The target is serine acetyltransferase from Enterococcus columbae.

Target sequence: MTLIQKVQLLLYKGLNNYYNRILHGIEIPLCTEIGVGLRLVHMNGIVINKDALIGENFTIFQQVTIGAVQGKAGAPIIGDNVYIGAGAKILGNIKVGNNVKIGANTVVTKDVLDGVTVVGINQIL

Starting minibinder sequence: SEVAMMKATLRAAVKYVNKNSKSKQFRQDFRATVQEIIRKLDEAQRLEARLLRAQASGDEADEARTKDMIRQTFAQIYNLMQTLIRALRILDNQ

This is the structural model for those sequences.
């Protein structure tokens, strides 16, 4: 394990353990690769799979899951300048492109092209 | 404690940068980032104590405000740690 890997491991483990001890609500595994400029608006209920790859300038709200699908290999690969609204679920071995906006409570299970906005549908019946 | 371990790790990282970087500006910027993380960790400890007092006194409004301040402080620490890790990667790839 390199010095950088050791520093990253100890710092993120320390921060995650401290947060979980006092507030109970964030699971970002230590090995997750996230680009610079990450913005966590509210940290409660954020779960990110260890194998997820996340680009630069990522904005994420509370209650977001970035996860694998049970029994299937791979985790989401997310590009740069992505905004993920509260409660959204990004699941499986999928690619989310650059400059994507994902609306609150949206479930994303298929690839998303660059520049696309994906929203959950609020229908009044 | 988590804070003591993180502070020790941060200080070891500063020693590494001091030994391996010839750039005075890079060393100064790295130390400034570490000091900001340490200040935020100290703030988190103060907010933890405030949270315990609010919970003990049943002050629900102060409890909610304090939890939000803790969440914001941790987000700031996380972002600063990402900056720090990127700086270490730059140093090792020079």
């Amino acid at each position: 394990m390199t010095l950088i890997q050791k520093v990253q491991l100890l710092l993120y483990k320390g921060l995650n353990n401290y947060y979980n001890r006092i507030l109970h609500g964030i699971e970002i595994p230590l090995c997750t690769e996230i680009g610079v400029g990450l913005r966590l608006v509210h940290m409660n209920g954020i779960v990110i799979n260890k194998d997820a790859l996340i680009g630069e300038n990522f904005t994420i709200f509370q209650q977001v899951t970035i996860g694998a699908v049970q029994g299937k290999a791979g985790a989401p690969i997310i590009g740069d300048n992505v905004y993920i609204g509260a409660g959204a679920k990004i699941l499986g071995n999928i690619k989310v492109g650059n400059n994507v906006k994902i609306g609150a409570n949206t479930v994303v299970t298929k690839d998303v092209l660059d520049g696309v906005t994906v929203v959950g549908i609020n229908q009044i019946l | 404690s988590e804070v003591a371990m993180m502070k020790a790790t941060l200080r070891a990282a500063v020693k590494y940068v001091n030994k391996n970087s010839k750039s005075k500006q890079f060393r100064q910027d790295f130390r400034a980032t570490v000091q900001e993380i340490i200040r935020k960790l100290d703030e988190a400890q103060r907010l933890e104590a405030r949270l315990l007092r609010a919970q003990a006194s049943g002050d629900e409004a102060d409890e909610a405000r304090t939890k939000d301040m803790i969440r914001q402080t941790f987000a700031q620490i996380y972002n600063l740690m990402q900056t720090l890790i990127r700086a270490l990667r730059i140093l090792d790839n020079q």

All structures and effects on binding described here are computed, not measured.

The first step is E2K/Q82E. Within the binder, this change is predicted to decrease affinity for the target. Binder E2, in helix 1, lies against target G14, N17 and Y18 and forms a salt bridge with target R21, while Q82, in helix 3, only grazes the target. The variant cannot be placed reliably. A lysine facing R21 would replace attraction with repulsion, a plausible cause, though Q82E may contribute. The starting design stays.

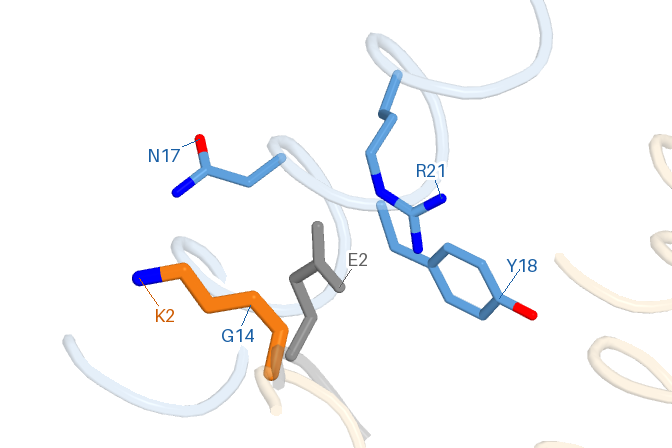
E2K on the earlier pose near target G14, N17, Y18 and R21, with the old side chain gray, the new one orange and target residues blue. Each close-up shows one of several predicted models, with close polar atoms joined by dashes; the text follows the consensus of the predictions, so the two can differ.

Next, provided E2Q/N79Q is present, the binder's hold on the target is expected to loosen. Glutamine keeps roughly the shape of E2 without the charge that pairs with target R21. It also lengthens binder N79, whose amide hydrogen-bonds to the backbone of target L38. No dependable pose emerges, so either disturbance could be responsible, and neither substitution is kept.

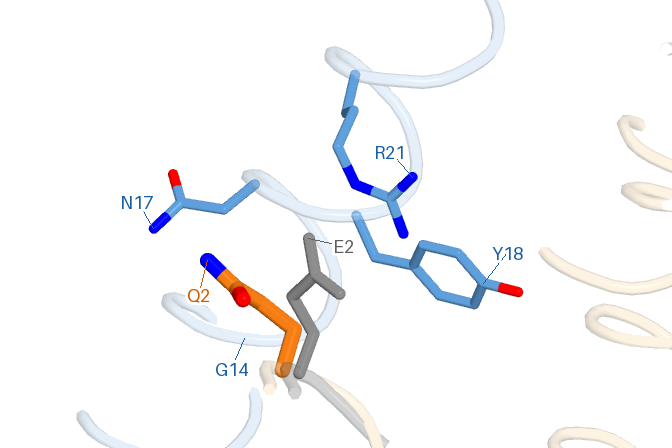
E2Q beside target G14, N17, Y18 and R21.

The E48Y/Y78E variant is a drop, predicted to bind the target worse. Binder E48, in helix 2, hydrogen-bonds to target Y18, touches I22 and forms its own salt bridge with R21. Binder Y78, in helix 3, rests on target Y12, L15 and L40. The variant's placement is uncertain, but the chemistry looks mismatched at both sites: an acid is taken from an arginine, and another is put against a hydrophobic surface.

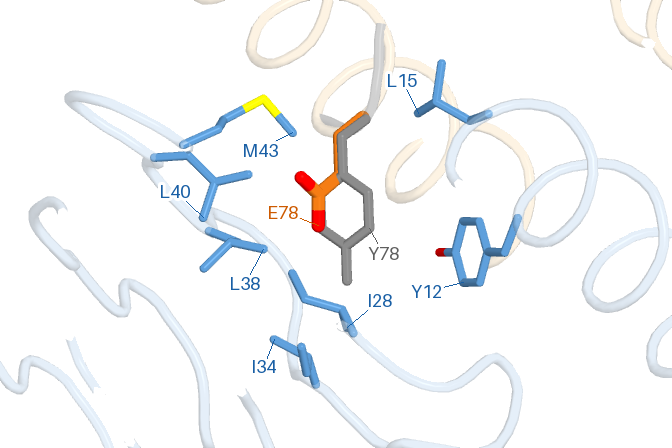
Y78E on the earlier pose among target Y12, L15, L38, L40 and their neighbors.

Binding is next assessed for E2M/L51I, which is predicted to bind less strongly than the best design so far and is set aside. Methionine cannot replace the salt bridge from binder E2 to target R21. Binder L51 only brushes target I22 and L23, although a beta-branched isoleucine could disturb helix 2. Without a trustworthy pose, these effects cannot be separated.

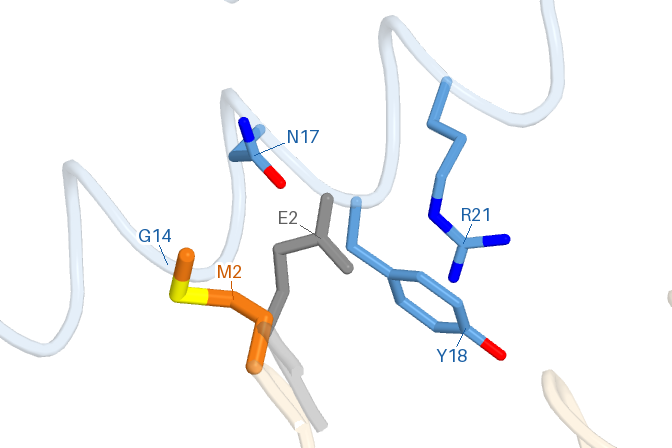
E2M beside target G14, N17, Y18 and R21.

The predicted effect of F74W/I77L on binding is about neutral. Binder F74, in helix 3, sits among target L15, Y18, Y19, I22 and M43. Tryptophan gives up Y18 and I22 but reaches L40 and adds a backbone hydrogen bond with Y19. Binder L77 keeps the contact with target L15 and also meets Y19, as do binder I70 and T73. Gains and losses appear to cancel, and the starting design stays.

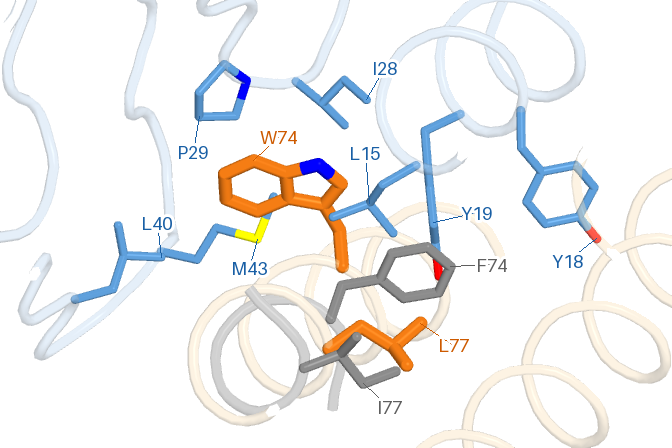
F74W/I77L with target residues including L15, Y18, Y19, L40 and M43.

The T9A/R71Y pair is predicted to enhance affinity for the target greatly. Binder R71, in helix 3, touches only target Y19. Tyrosine keeps that contact, settles among I28, L30, I34 and L38 in the target's loops, and hydrogen-bonds to the backbone of T32. Binder D68 also gains a hydrogen bond to the backbone of target G37. In helix 1, A9 retains target L10 and L11, while binder A13 picks up the lost contact with V7. An aromatic ring filling a hydrophobic patch is the likeliest explanation, though it is not tested alone. This becomes the best design so far.

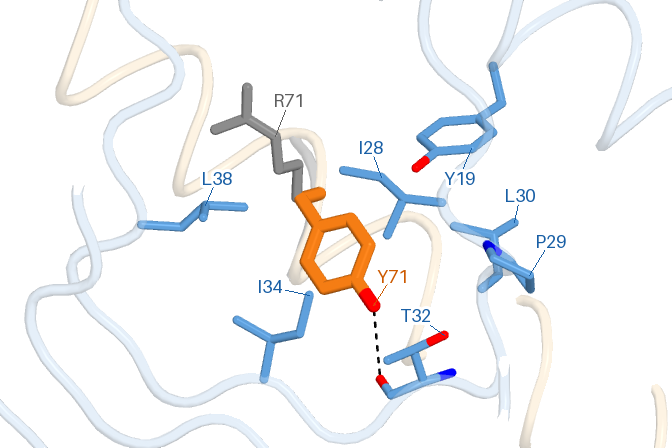
R71Y, with the old binder laid onto the new pose, among target Y19, I28, L30, T32, I34 and L38.

Within this binder, the E48D/F74S change is predicted to decrease affinity sharply and is discarded. Aspartate keeps the charge of binder E48 but may be too short to reach target Y18 and R21. Serine removes the ring of binder F74, which now lies against target L15, Y18, Y19, I22 and L30, and would probably leave a cavity. The complex is too uncertain to confirm either idea.

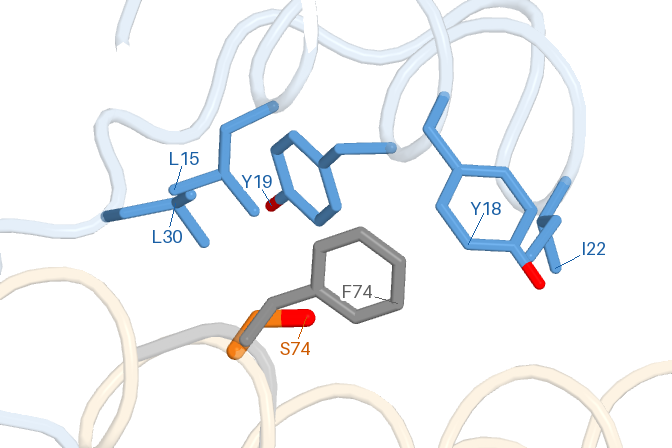
F74S on the earlier pose, facing target L15, Y18, Y19, I22 and L30.

With Y71R/M81F present, the binder's hold is expected to loosen greatly. The restored arginine touches only target Y19, giving up the loop contacts of the tyrosine. Binder D68 loses target G37 and binder K67 loses target M43, with apparently little compensation from new contacts elsewhere. Binder F81 meets the same target residues as methionine, L11, Y12 and L15. The contacts therefore point mainly to position 71, and both substitutions are rejected.

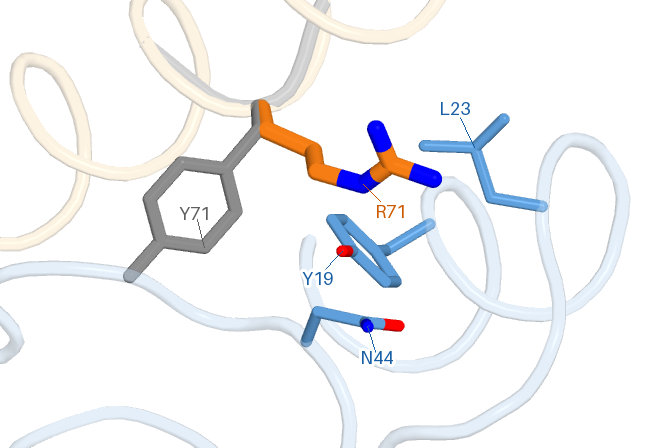
Y71R, with the old binder laid onto the new pose, near target Y19, L23 and N44.

The F74W/M81F variant is a drop, with far worse predicted binding. Both substitutions add bulk to helix 3 where it faces target L15, and no reliable pose results. Tryptophan at 74 was tolerated earlier alongside I77L, so it is not unsuitable in itself. It may be crowded now that binder Y71 is present, or rigid F81 may fit less well than flexible methionine.

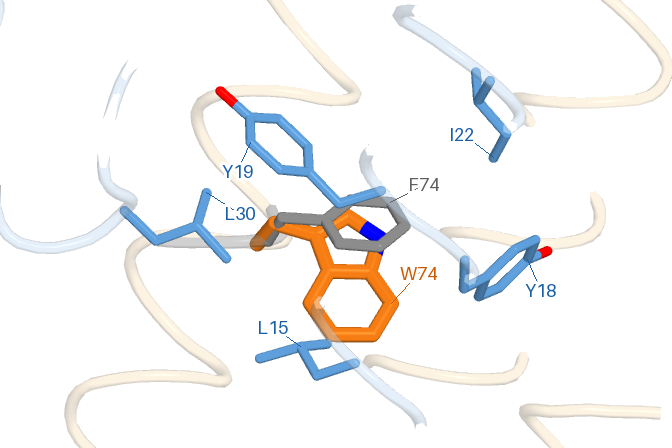
F74W on the earlier pose, facing target L15, Y18, Y19, I22 and L30.

Assessed for binding, E2Q/R89A is predicted to hold the target far less strongly than the best design so far, and is not kept. Binder Q2 still lies against target N17 and Y18 but loses G14 and the salt bridge with R21. Binder position 89, late in helix 3, only skims target I4 before and after. The lost charge pair is the more evident cause, although an effect of R89A cannot be excluded.

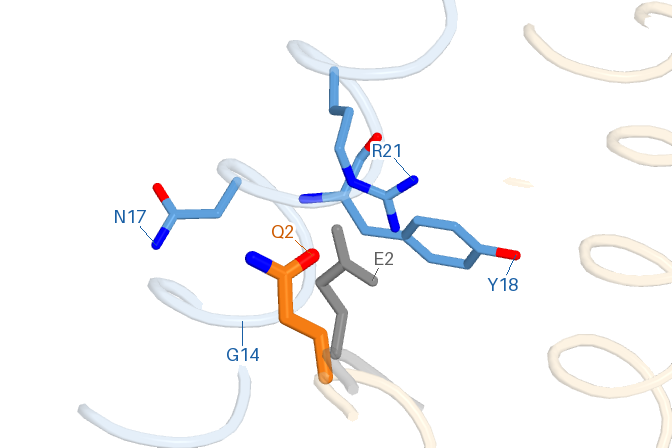
E2Q near target G14, N17, Y18 and R21.

The predicted effect of I70V/Y71K is strongly detrimental. The smaller valine at binder position 70 keeps target L23 but loses I22. Binder K71 reaches only target Y19 and L23, leaving the patch around I28, L30, I34 and L38, and the contacts of binder K67 with M43 and D68 with G37 vanish again. Like arginine, lysine seems a poor match for this hydrophobic site, and the pair is dropped.

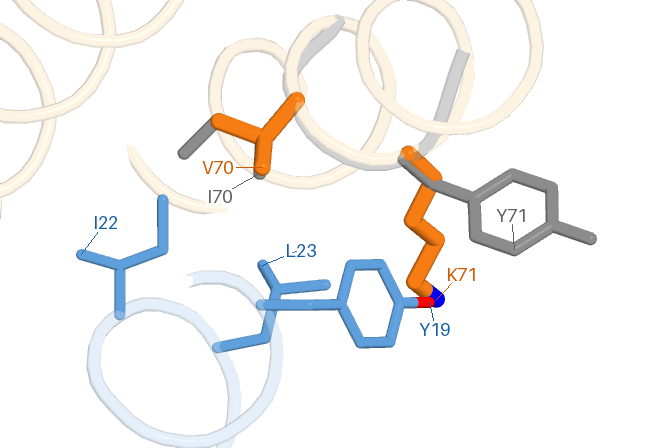
I70V/Y71K, with the old binder laid onto the new pose, near target Y19, I22 and L23.

The F74D/A75V pair is predicted to reduce affinity greatly and is also left behind. Aspartate would put a charge into the cluster around target L15, Y18, Y19, I22 and L30, where shedding its water should be costly. Binder A75 has only marginal contact with target L30, and valine there might crowd the site or weaken the helix. The variant has no credible pose, so these remain inferences.

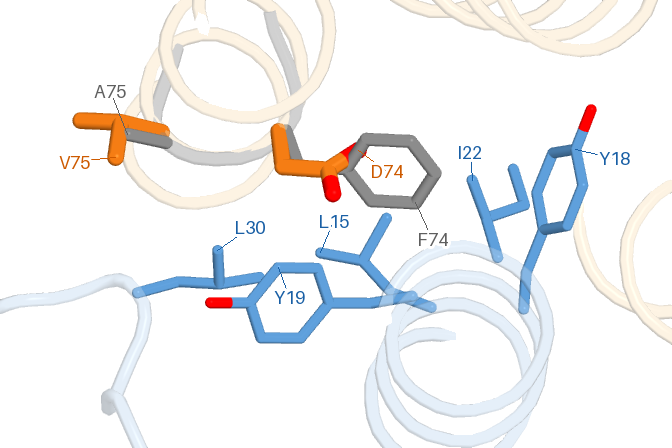
F74D/A75V on the earlier pose, facing target L15, Y18, Y19, I22 and L30.

Within the binder, the D68S/F74M change is predicted to increase affinity for the target. Binder D68 hydrogen-bonds to the backbone of target G37 and L38, whereas the small, neutral serine bonds to that of L38 and L40. Binder M74 keeps target L15, Y18, Y19 and L30, losing only I22. Binder A44 gains a backbone hydrogen bond with target Y18, and binder Y71 gains L23 while losing its bond to T32. A flexible hydrophobe and an uncharged backbone partner may let the helix seat better, though neither can take sole credit. Both are carried forward.

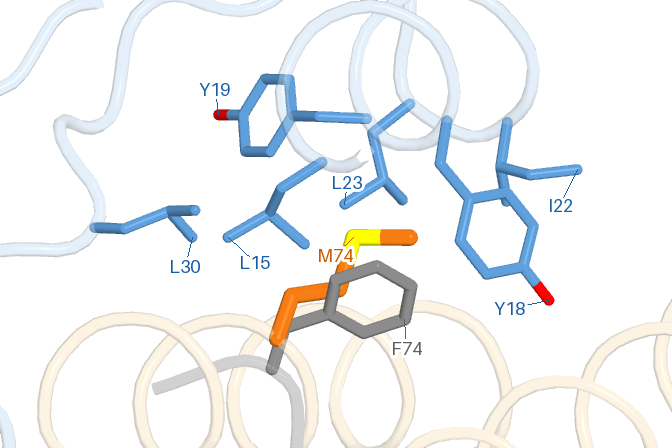
F74M among target L15, Y18, Y19, I22, L23 and L30.

Provided E2L/D92Y is present, the binder's hold is expected to loosen. Binder L2 touches target N17 and Y18 but cannot pair with R21, and the backbone hydrogen bonds from binder A44 and Q45 to target Y18 disappear. At the end of helix 3, binder Y92 adds target T2 to the existing contact with I4. That peripheral gain apparently does not offset the losses, so the pair is not kept.

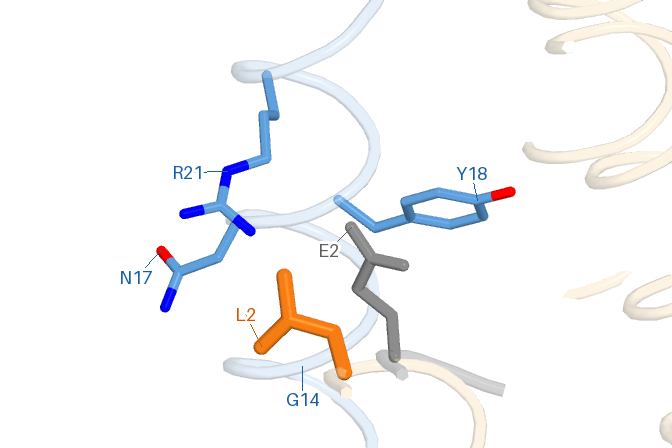
E2L beside target G14, N17, Y18 and R21.

The S68D/Y78L variant is a drop, predicted to bind far worse. Binder D68 hydrogen-bonds to target H42 instead of the L38 and L40 backbone. Binder L78 keeps target Y12 and L15 but trades L30 and C31 for L38. The binder shifts, making some new contacts while its Y71 loses target I28 and its A44 loses the bond to Y18. Since aspartate at 68 was tolerated earlier, the missing ring at 78 may matter more, but the two are not separated.

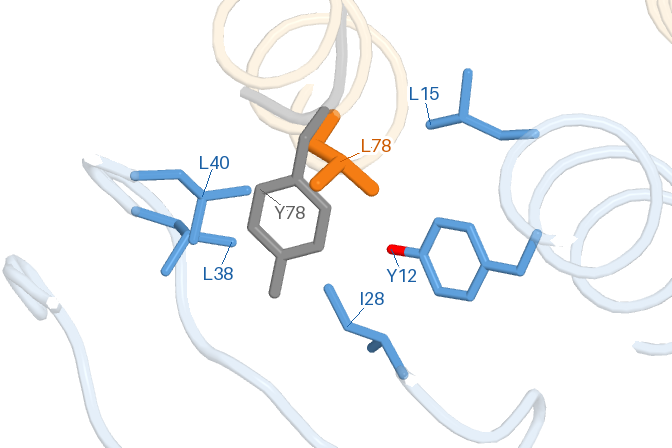
Y78L, with the old binder laid onto the new pose, near target Y12, L15, I28, L38 and L40.

When binding is assessed for A9I/A64Y, the variant is predicted to bind more strongly than the best design so far, and replaces it. Binder I9 reaches target V7 as well as L10 and L11. Binder A64, in helix 3, hardly reaches the target, but tyrosine lies across V41, H42 and M43 and hydrogen-bonds to H42. Binder Q72 gains hydrogen bonds to the backbone of target G37 and L38, while binder E2, M5 and A13 give up some contact. Both larger side chains plausibly help by covering underused surface.

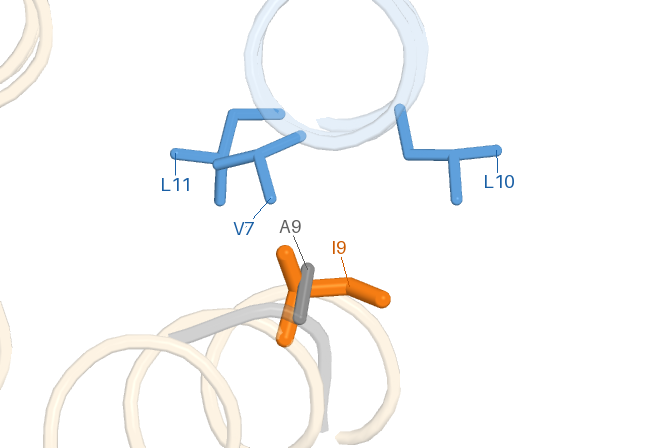
A9I against target V7, L10 and L11.

The predicted effect of E2D/Y64I is strongly detrimental, and neither substitution is kept. Binder D2 touches only target G14 and loses the salt bridge with R21, suggesting that reach matters as well as charge. Binder I64 retains target V41 but loses H42 and M43, and the bonds from binder Q72 to G37 and L38 disappear. A few contacts appear elsewhere, but either loss could explain the decline.

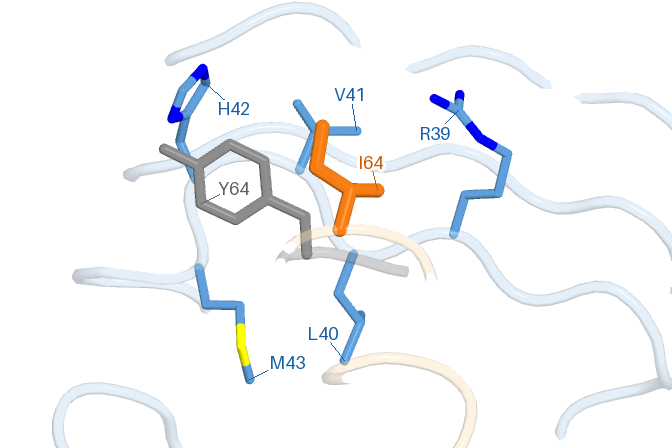
Y64I near target R39, L40, V41, H42 and M43.

The best design overall carries T9I/A64Y/D68S/R71Y/F74M. It has a confidently modelled interface and is predicted to bind far better than the start.

Final sequence: SEVAMMKAILRAAVKYVNKNSKSKQFRQDFRATVQEIIRKLDEAQRLEARLLRAQASGDEADEYRTKSMIYQTMAQIYNLMQTLIRALRILDNQ

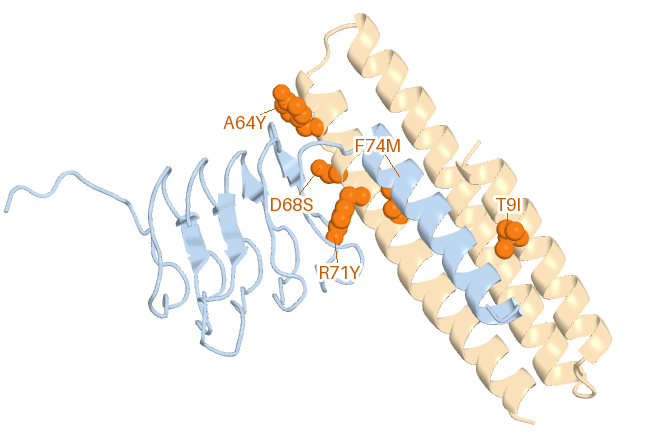
The final complex, with the target pale blue, the binder pale orange and side chains that differ from the start as orange spheres.

The predictions favor a binder that covers the target's hydrophobic helix face and extends aromatic side chains onto the adjoining loops. Helix 3 carries most of this interface. Tyrosine suits binder position 71, against target I28, L30, I34 and L38; position 64, against V41, H42 and M43; and position 78, against Y12, L15, L30 and C31. Position 74 favors a sizeable hydrophobe, with methionine in the best design. Methionine at 81 and isoleucine at 9 cover the surface around target L11, while the neutral polar S68 and Q72 bond to the target's backbone. At the edge, glutamates at binder positions 2 and 48 have the charge and length to pair with target R21.

The predictions disfavor replacing or shortening those glutamates, putting basic residues at 71, small polar or charged ones at 74 or phenylalanine at 81, and removing the rings at 64 and 78. Because every substitution was tested with a partner, these preferences are inferences, best supported where several variants agree, as at positions 2, 71 and 74.